# Substitutions at the interface between a nanobody and a tail fiber protein

The surface covered by the binder lay on a tail fiber protein from *Thetidibacter halocola* and was made up of loops, helix and a little strand. It presented hydrophobic side chains, an acidic side chain and exposed backbone groups. The binder was a 113-residue nanobody (VHH).

Target sequence, possibly one domain of the protein: MESYTGTIWLFGGNFCPVGTLPADGRTIAIQEYTALFSLFGTVYGGDGRTNFNLPNIPGPVDGTRYCVNFLGQYPSRS

Starting binder sequence: DVQLVESGGGLVQPGGSLRLSCAASESDFSKHLRAWYRQGPGEQRELVAVILTSGRTQYADSVKGRFTISRDNAKNMVYLLMSNLRPEDTAVYYCNRGRNGPWGQGTQVTVSS

A model of the two together, with the target as the first chain:
Amino acid sequence: MESYTGTIWLFGGNFCPVGTLPADGRTIAIQEYTALFSLFGTVYGGDGRTNFNLPNIPGPVDGTRYCVNFLGQYPSRS
Amino acid sequence: DVQLVESGGGLVQPGGSLRLSCAASESDFSKHLRAWYRQGPGEQRELVAVILTSGRTQYADSVKGRFTISRDNAKNMVYLLMSNLRPEDTAVYYCNRGRNGPWGQGTQVTVSS
Repeated sequence: MESYTGTIWLFGGNFCPVGTLPADGRTIAIQEYTALFSLFGTVYGGDGRTNFNLPNIPGPVDGTRYCVNFLGQYPSRS
Repeated sequence: DVQLVESGGGLVQPGGSLRLSCAASESDFSKHLRAWYRQGPGEQRELVAVILTSGRTQYADSVKGRFTISRDNAKNMVYLLMSNLRPEDTAVYYCNRGRNGPWGQGTQVTVSS
């Protein structure tokens, strides 16, 4: 099954897989993650000029974490 | 239109090495991250490696420490250096911008056990 850019999902490991980043509120560069910026904008923070933030969503159980896809099919609005 | 030409595949013994190449025809090549995917027989395509515009990289756990992605922005080229190859690395390898496409013809890597 193909995954979409911007999908936020719970992973049962203490890391996020390749093609994803932890949803830990970190600030990331727009020019590195342009597709993701086009979806999130500065909804979760950032200056919107050079950077933006990921959402901060702690895992519900120790040893788990939410991960954000920065690769994948770009979503279409319905 | 983006055209992607993967090359450098072949038949190799376990423990061997190959260097895959990907030529992209995009005029803004340096502005985009690049990714290698692979698809084994009867398997779904999987992401193998990513290189960001900064040069930072990510790897699937199955290849970490054995594969190295690199890019040459002056030549519009992406490379995948594969070492210590295993039979499970047998697949068609593809490169693109990590958006589930576009897909070139790919380059076949076969690791005989």

Residues were numbered sequentially along each chain, without an antibody numbering scheme. In the starting complex, binder residues L33, L47 and Q58 together covered a hydrophobic patch formed by target V18, F70 and L71. Binder residues 52 to 54, in the second complementarity-determining region (CDR2), gathered around target E32, while CDR3 met target G72.

A script chose the substitutions, and each design was built on and compared with the running best, initially the starting binder. All structures and effects described here came from computation, and none was measured experimentally.

## 1. Q58W+Y59M

Binder Q58, in CDR2, rested on target V18 and F70 and hydrogen-bonded to the backbone of target G19 and T20, while its neighbour Y59 only grazed V18. With Q58W+Y59M, predicted affinity decreased sharply.

No reliable pose emerged. Tryptophan is bulky and cannot reproduce the bonding of a glutamine amide, which may have mattered, but the two substitutions were not separated.

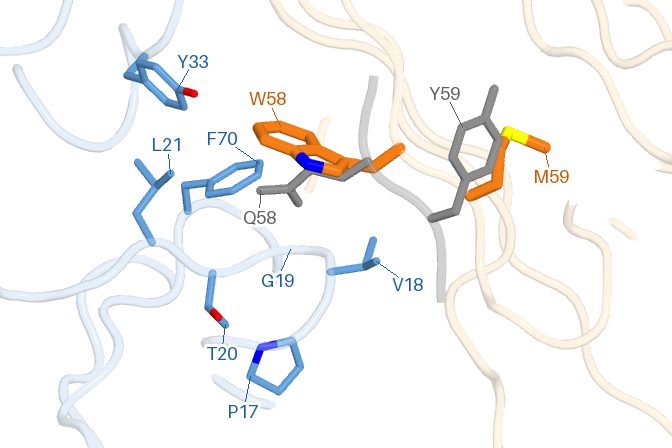
Q58W+Y59M, with the old side chains in gray, the new ones in orange and target residues, including V18, G19, T20 and F70, in blue. Here and below, any dashes link polar atoms that lie close in one sampled model; the text counts only contacts that most of the models share.

## 2. S54K

Binder S54, in CDR2, hydrogen-bonded to target E32 through both its backbone and its hydroxyl. After S54K, the binder showed approximate parity in predicted affinity with the running best, and serine was retained.

Lysine lay against target Q31 and E32. Binder positions 53 and 54 lost their bonds to E32, but T53 gained one to the target Q31 backbone, so the new contacts may have offset the losses.

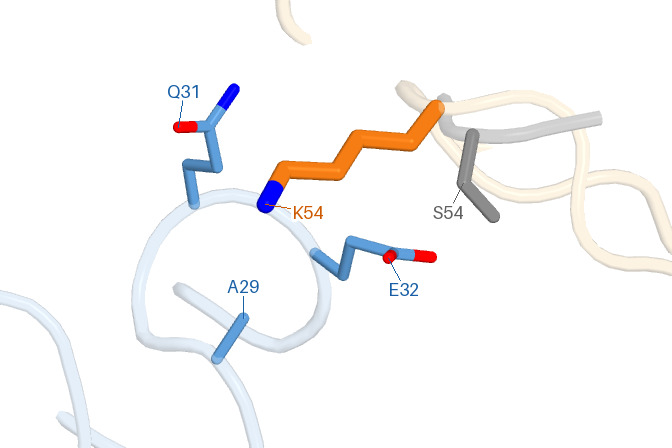
S54K beside target A29, Q31 and E32.

## 3. G98Y

Binder G98, in CDR3, shared a backbone-to-backbone hydrogen bond with target G72. When the binder carried G98Y, its modelled affinity fell.

Tyrosine contacted target A35 and L71, but the bond to G72 disappeared, as did those from binder T53 to target E32. Accommodating the ring probably shifted the binder at a cost that the added contacts did not repay.

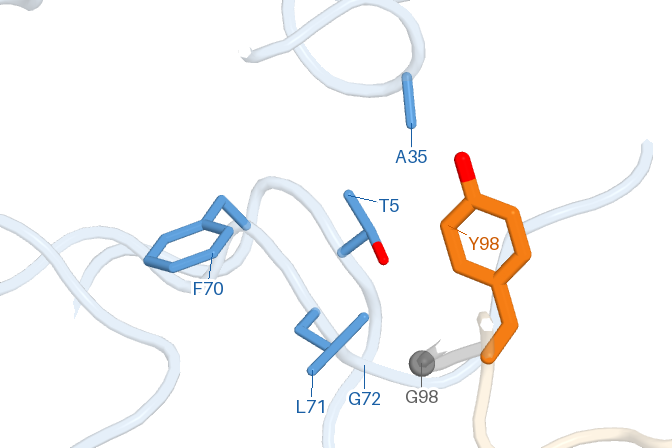
G98Y with target A35, F70, L71 and G72.

## 4. G98E

The same binder glycine, bonded through its backbone to target G72, was next replaced by glutamate. The G98E variant was predicted to bind more strongly than the running best, and took its place.

Glutamate preserved the G72 bond, added a hydrogen bond to target T34 and lay against target A35. Elsewhere, binder V50 met target F70 and binder R99 met target Y74. A flexible side chain with a polar tip apparently reached the target helix without pulling the backbone from its partner.

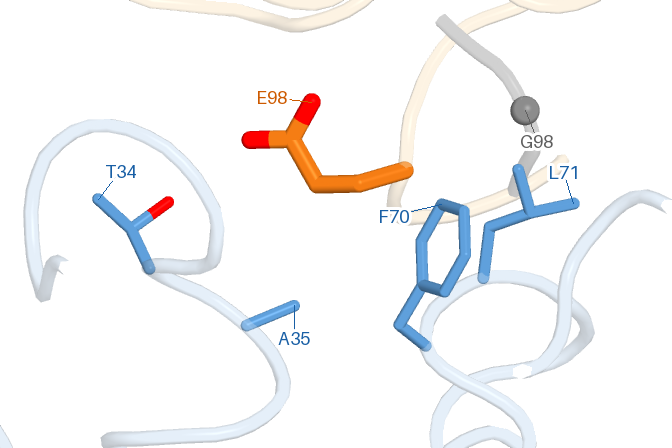
G98E with target T34, A35, F70 and L71.

## 5. L52D

Binder L52, in CDR2, sat against target E32 and Y33. With L52D, computed affinity decreased greatly.

The complex could not be modelled with confidence. Aspartate would remove nonpolar contact with the tyrosine ring and place a negative charge beside target E32, either of which could explain the loss.

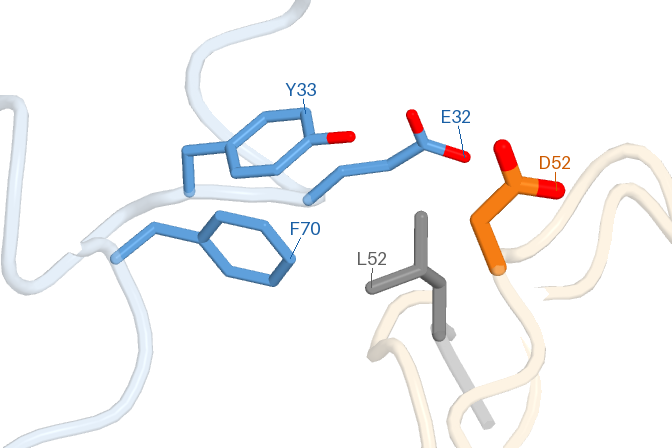
L52D with target E32, Y33 and F70.

## 6. T53R+N100T

Binder T53 hydrogen-bonded to the target Q31 backbone, while binder N100, in CDR3, touched target G72 and shared a backbone bond with it. After T53R+N100T, the binder showed a gain in predicted affinity, and both substitutions joined G98E in the running best.

R53 lay along target Q31 and bonded through its own backbone to target E32. T100 kept the earlier contacts and added hydrogen bonds to the backbone of target G72 and Q73. Its hydroxyl may have secured that loop, and arginine may have suited the nearby negative charge, but neither could be credited alone.

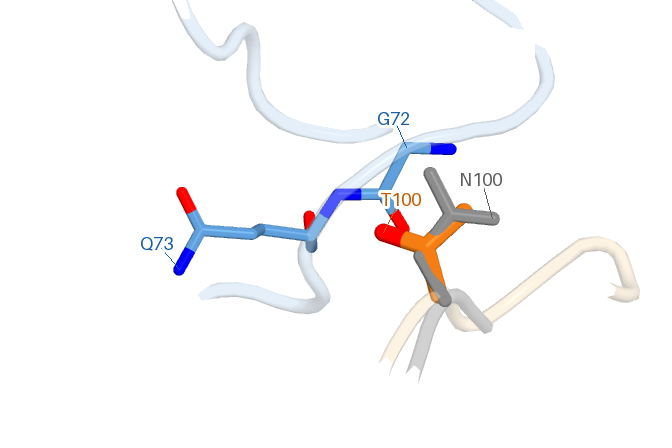
N100T beside target G72 and Q73.

## 7. S54T

Binder S54 still held target E32 through its backbone and side chain. When the binder carried S54T, its predicted affinity fell.

Threonine touched target Q31 and E32 and kept the side-chain bond, but the backbones of binder residues 53 and 54 both released E32. Since lysine had also lost bonds here without a clear penalty, the cause may have been threonine's branching close to the backbone, or the changed neighbour at position 53.

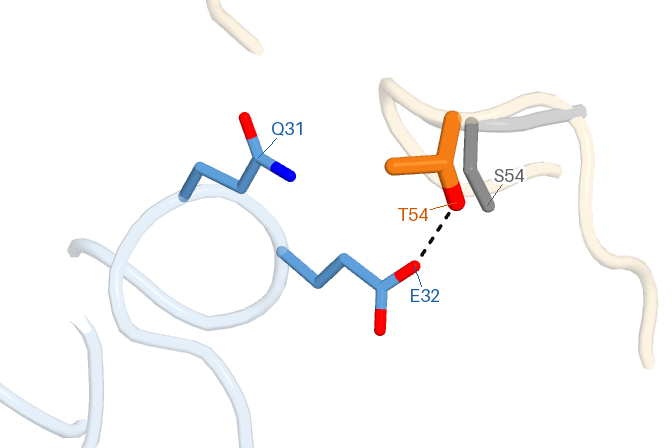
S54T beside target Q31 and E32.

## 8. E98D

Binder E98 bridged target T34 and A35 on one side and the target G72 backbone on the other. The E98D variant was predicted to bind far less strongly than the running best.

Aspartate lost both hydrogen bonds and only brushed target L71 and G72. It has the same charge as glutamate but is one methylene shorter, which suggested that charge was insufficient without the reach.

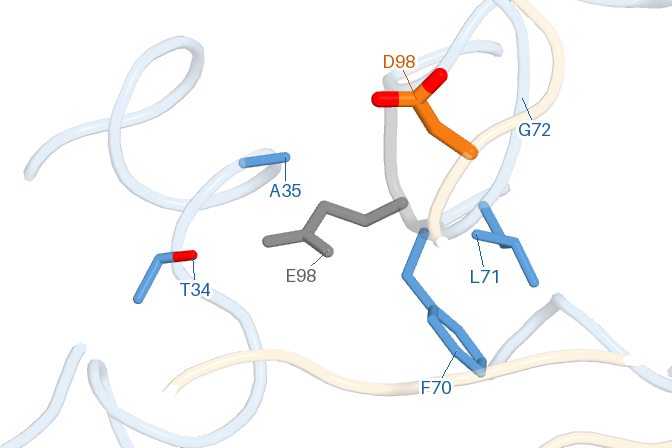
E98D with target T34, A35, L71 and G72.

## 9. L52I+E98M

Binder L52 contacted target E32 and Y33, and binder E98 engaged target T34, A35 and G72. With L52I+E98M, expected affinity decreased steeply.

The binder could not be placed reliably. Methionine lacks the carboxylate that bonded to T34, and isoleucine branches differently from leucine, but this design could not apportion the loss between them.

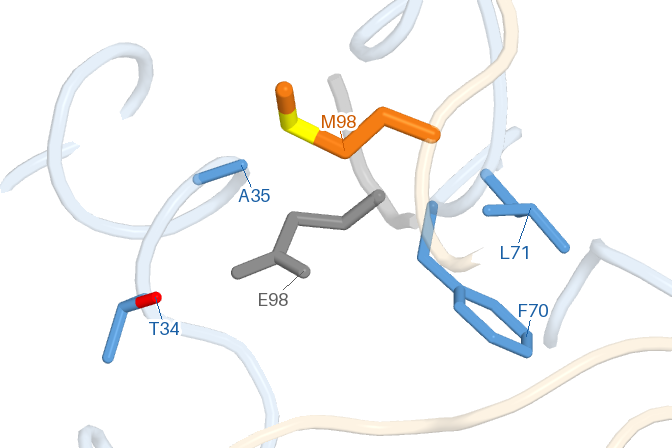
E98M with target T34, A35, F70 and L71.

## 10. R53D+E98L

Binder R53 met target Q31 and E32, while binder E98 linked the target helix to G72. After R53D+E98L, the binder showed a large loss in predicted affinity relative to the running best.

Again no dependable pose was obtained. Repulsion between aspartate and target E32 was one plausible cause, and the inability of a leucine side chain to hydrogen-bond to target T34 was another.

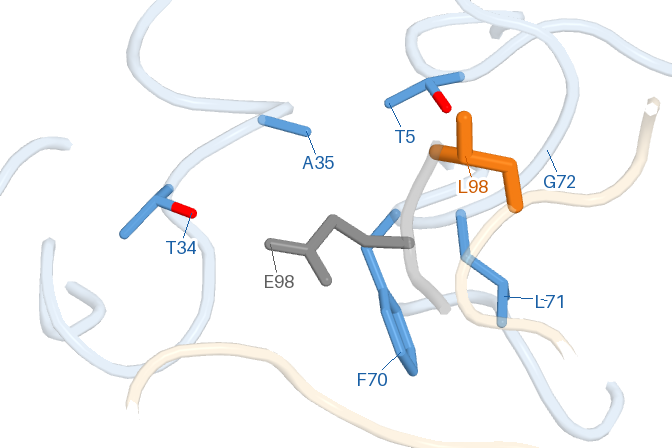
E98L, with the variant laid onto the earlier design's pose, near target T34, A35, L71 and G72.

## 11. E98F

Binder E98, the partner of target T34, A35 and G72, was exchanged for an aromatic residue. When the binder carried E98F, its computed affinity fell sharply.

Phenylalanine found no stable contact. Binder R99 also left target Y74, and binder T100 lost its backbone-to-backbone bond with target G72, suggesting that glutamate had helped to position the neighbouring CDR3 residues.

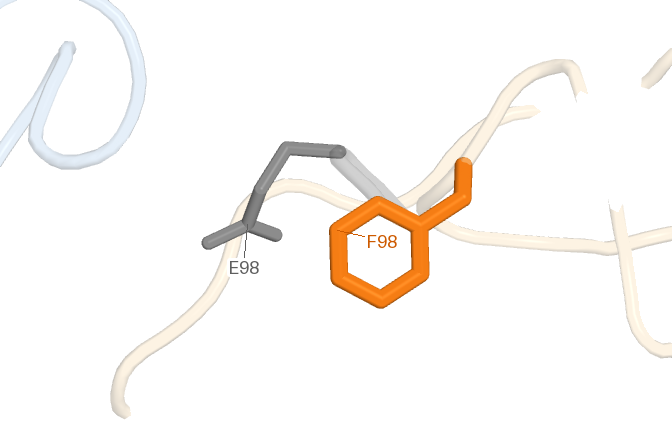
E98F, with the old binder laid onto the new pose and no target residue near enough to draw.

## 12. R34M

Binder R34, in CDR1, had no persistent contact with the target. The R34M variant was predicted to bind more strongly than the running best, and the substitution was carried forward.

Methionine made no persistent contact either, although binder Q58 regained a hydrogen bond to the target T20 backbone. Direct contacts did not explain the gain, which may have arisen from altered packing within the nanobody.

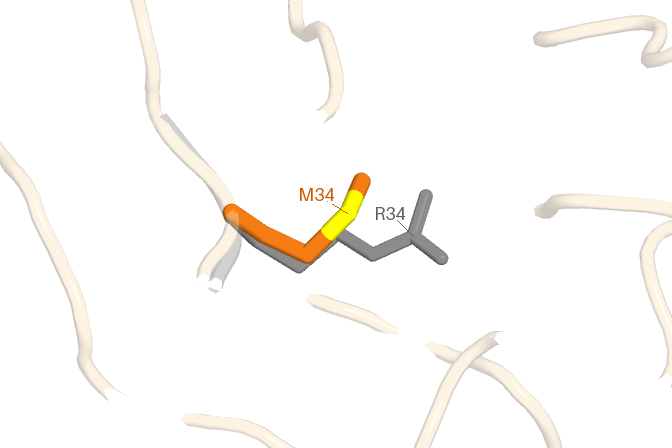
R34M, with no target residue near enough to draw.

## 13. E98M

In the new running best, binder E98 hydrogen-bonded to the backbone of target T34 and A35 in addition to its earlier contacts. With E98M, predicted affinity decreased greatly.

Methionine did not settle on the target, and binder R99 and T100 lost contacts with target Y74 and G72, respectively. Methionine roughly matches glutamate in length, as aspartate matches it in charge, so the position appeared to need both properties together.

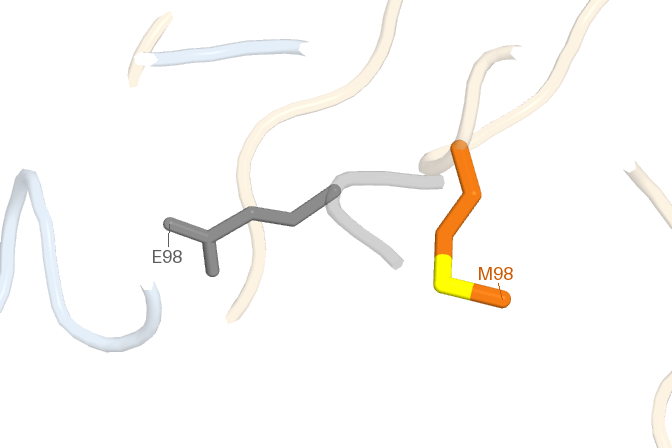
E98M, with the old binder laid onto the new pose and no target residue within drawing range.

## 14. R53L+Q58I

Binder R53 contacted target Q31 and E32, and binder Q58 touched target V18 and F70 while bonding to the backbone of G19 and T20. After R53L+Q58I, the binder showed a large loss in modelled affinity.

Leucine reproduced the contacts of arginine, whereas isoleucine lost the hydrogen bonds and scarcely reached V18 and F70. Binder V50 also parted from target F70. This pattern pointed to position 58, although Q58I was not examined alone.

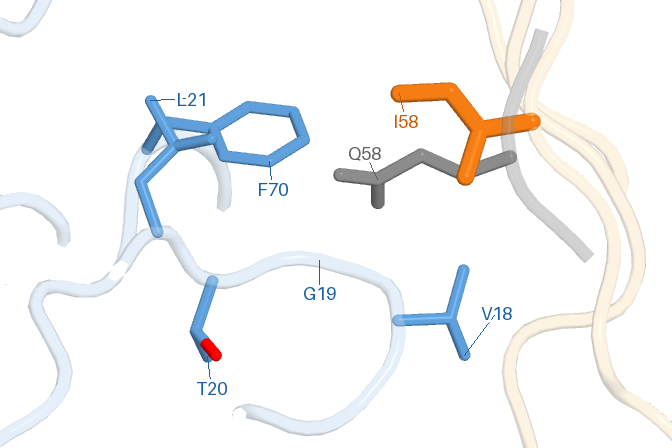
Q58I with target V18, G19, T20 and F70.

## 15. R53T+R99Y

Binder R53 lay beside target Q31 and E32, and binder R99, in CDR3, hydrogen-bonded to target S38 and rested on target Y74. When the binder carried R53T+R99Y, its predicted affinity fell steeply.

T53 bonded to Q31 and E32, while tyrosine kept both partners of R99 and added target T5, A35 and L39. However, binder E98 lost its bonds to the backbone of target T34 and A35, and binder Q58 its bond to target T20. The ring may have gained contacts at the expense of more valuable ones, though the reversion at position 53 could also have contributed.

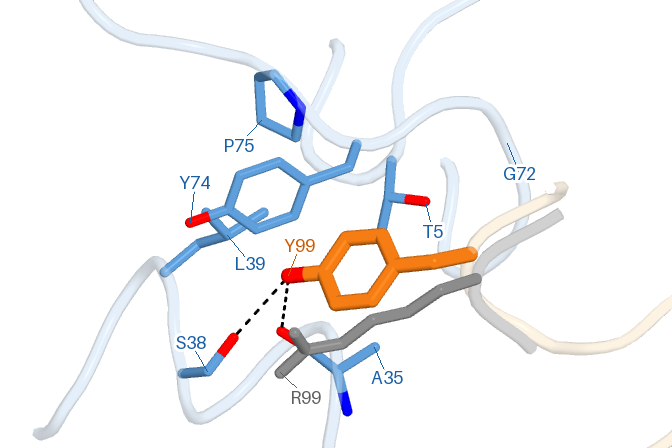
R99Y with target T5, A35, S38, L39 and Y74.

## 16. L52M

Binder L52, still seated against target E32 and Y33, was changed to methionine. The L52M variant was predicted to bind about as strongly as the running best, which remained unchanged.

Methionine touched the same two residues, although binder R53 and Q58 lost some contacts. Set beside the aspartate result, this suggested that the site preferred a nonpolar side chain but allowed some variation in shape.

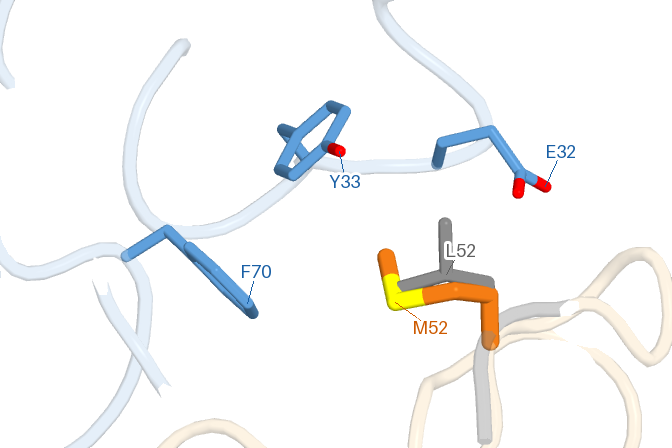
L52M with target E32, Y33 and F70.

## 17. A35F

The binder's own A35, in CDR1, made only glancing contact with target L71. With A35F, computed affinity decreased sharply.

Phenylalanine pressed against L71, but binder E98 and T100 both lost their backbone-to-backbone bonds with target G72. The ring probably acted as a wedge, holding CDR3 away from the target loop.

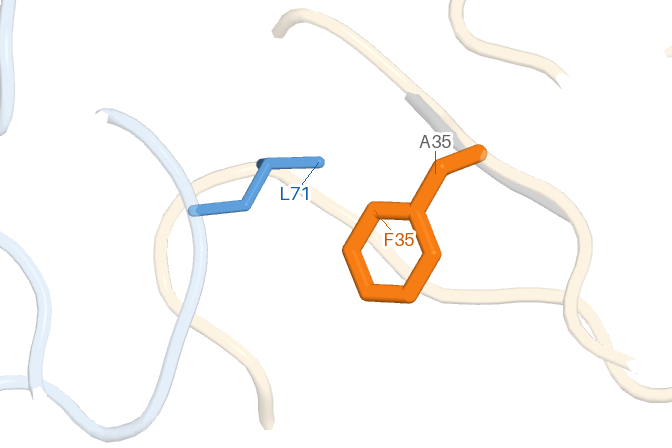
Binder substitution A35F beside target L71.

## 18. L33S+T100A

Binder L33, in CDR1, covered target F70 and L71, and binder T100 bonded to the backbone of target G72 and Q73. After L33S+T100A, the binder showed a large loss in predicted affinity.

Serine left the hydrophobic patch and bonded to the target E32 backbone. Alanine kept the backbone pairing with G72 but lacked the hydroxyl for the other bonds. Either loss could have been costly, and their effects were not separated.

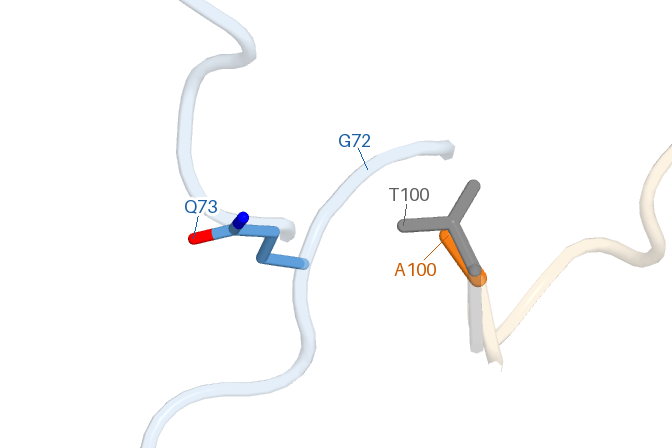
T100A beside target G72 and Q73.

## The final design and the preferences of the target

The best design overall was design 12, which carried R34M+T53R+G98E+N100T. Its interface was modelled with confidence, and it was predicted to bind far more strongly than the starting binder.

Final binder sequence: DVQLVESGGGLVQPGGSLRLSCAASESDFSKHLMAWYRQGPGEQRELVAVILRSGRTQYADSVKGRFTISRDNAKNMVYLLMSNLRPEDTAVYYCNRERTGPWGQGTQVTVSS

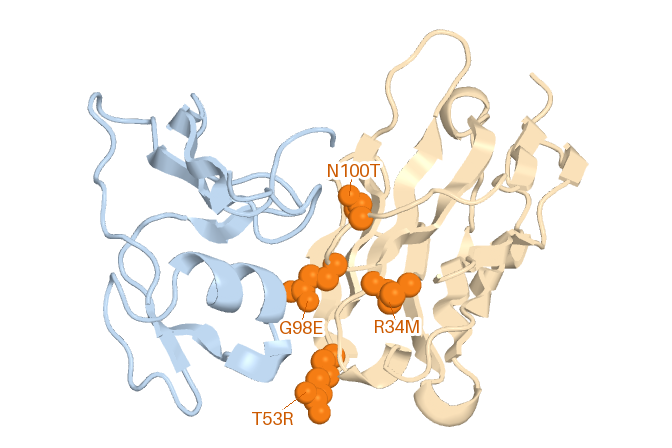
The whole final complex, with the target in pale blue, the binder in pale orange and the side chains that differ from the start as orange spheres.

The predictions favoured a CDR3 that joined the target helix to the loop around target G72. The clearest preference was for glutamate at binder position 98, where it reached target T34 and A35; aspartate, methionine and aromatic residues all fared worse. Beside it, binder R99 met target S38 and Y74, and binder T100 bonded to the backbone of target G72 and Q73, although these two positions were varied only in paired substitutions.

Around target Q31 to Y33, the predictions favoured leucine or methionine over aspartate at binder position 52, and serine over threonine at 54, where lysine was tolerated in the starting binder. Arginine at 53 was favoured in combination with T100. Over target V18, F70 and L71, the best design kept the nonpolar binder residues L33, L47 and V50, the last two never varied, together with Q58 and its bonds to the target backbone. Methionine was preferred to arginine at binder position 34, and alanine to phenylalanine at 35.

On this computed evidence, the changes to avoid were acidic side chains near target E32, removal of the polar groups at binder positions 58 and 98, and bulky rings that added contact while displacing hydrogen bonds to the target backbone.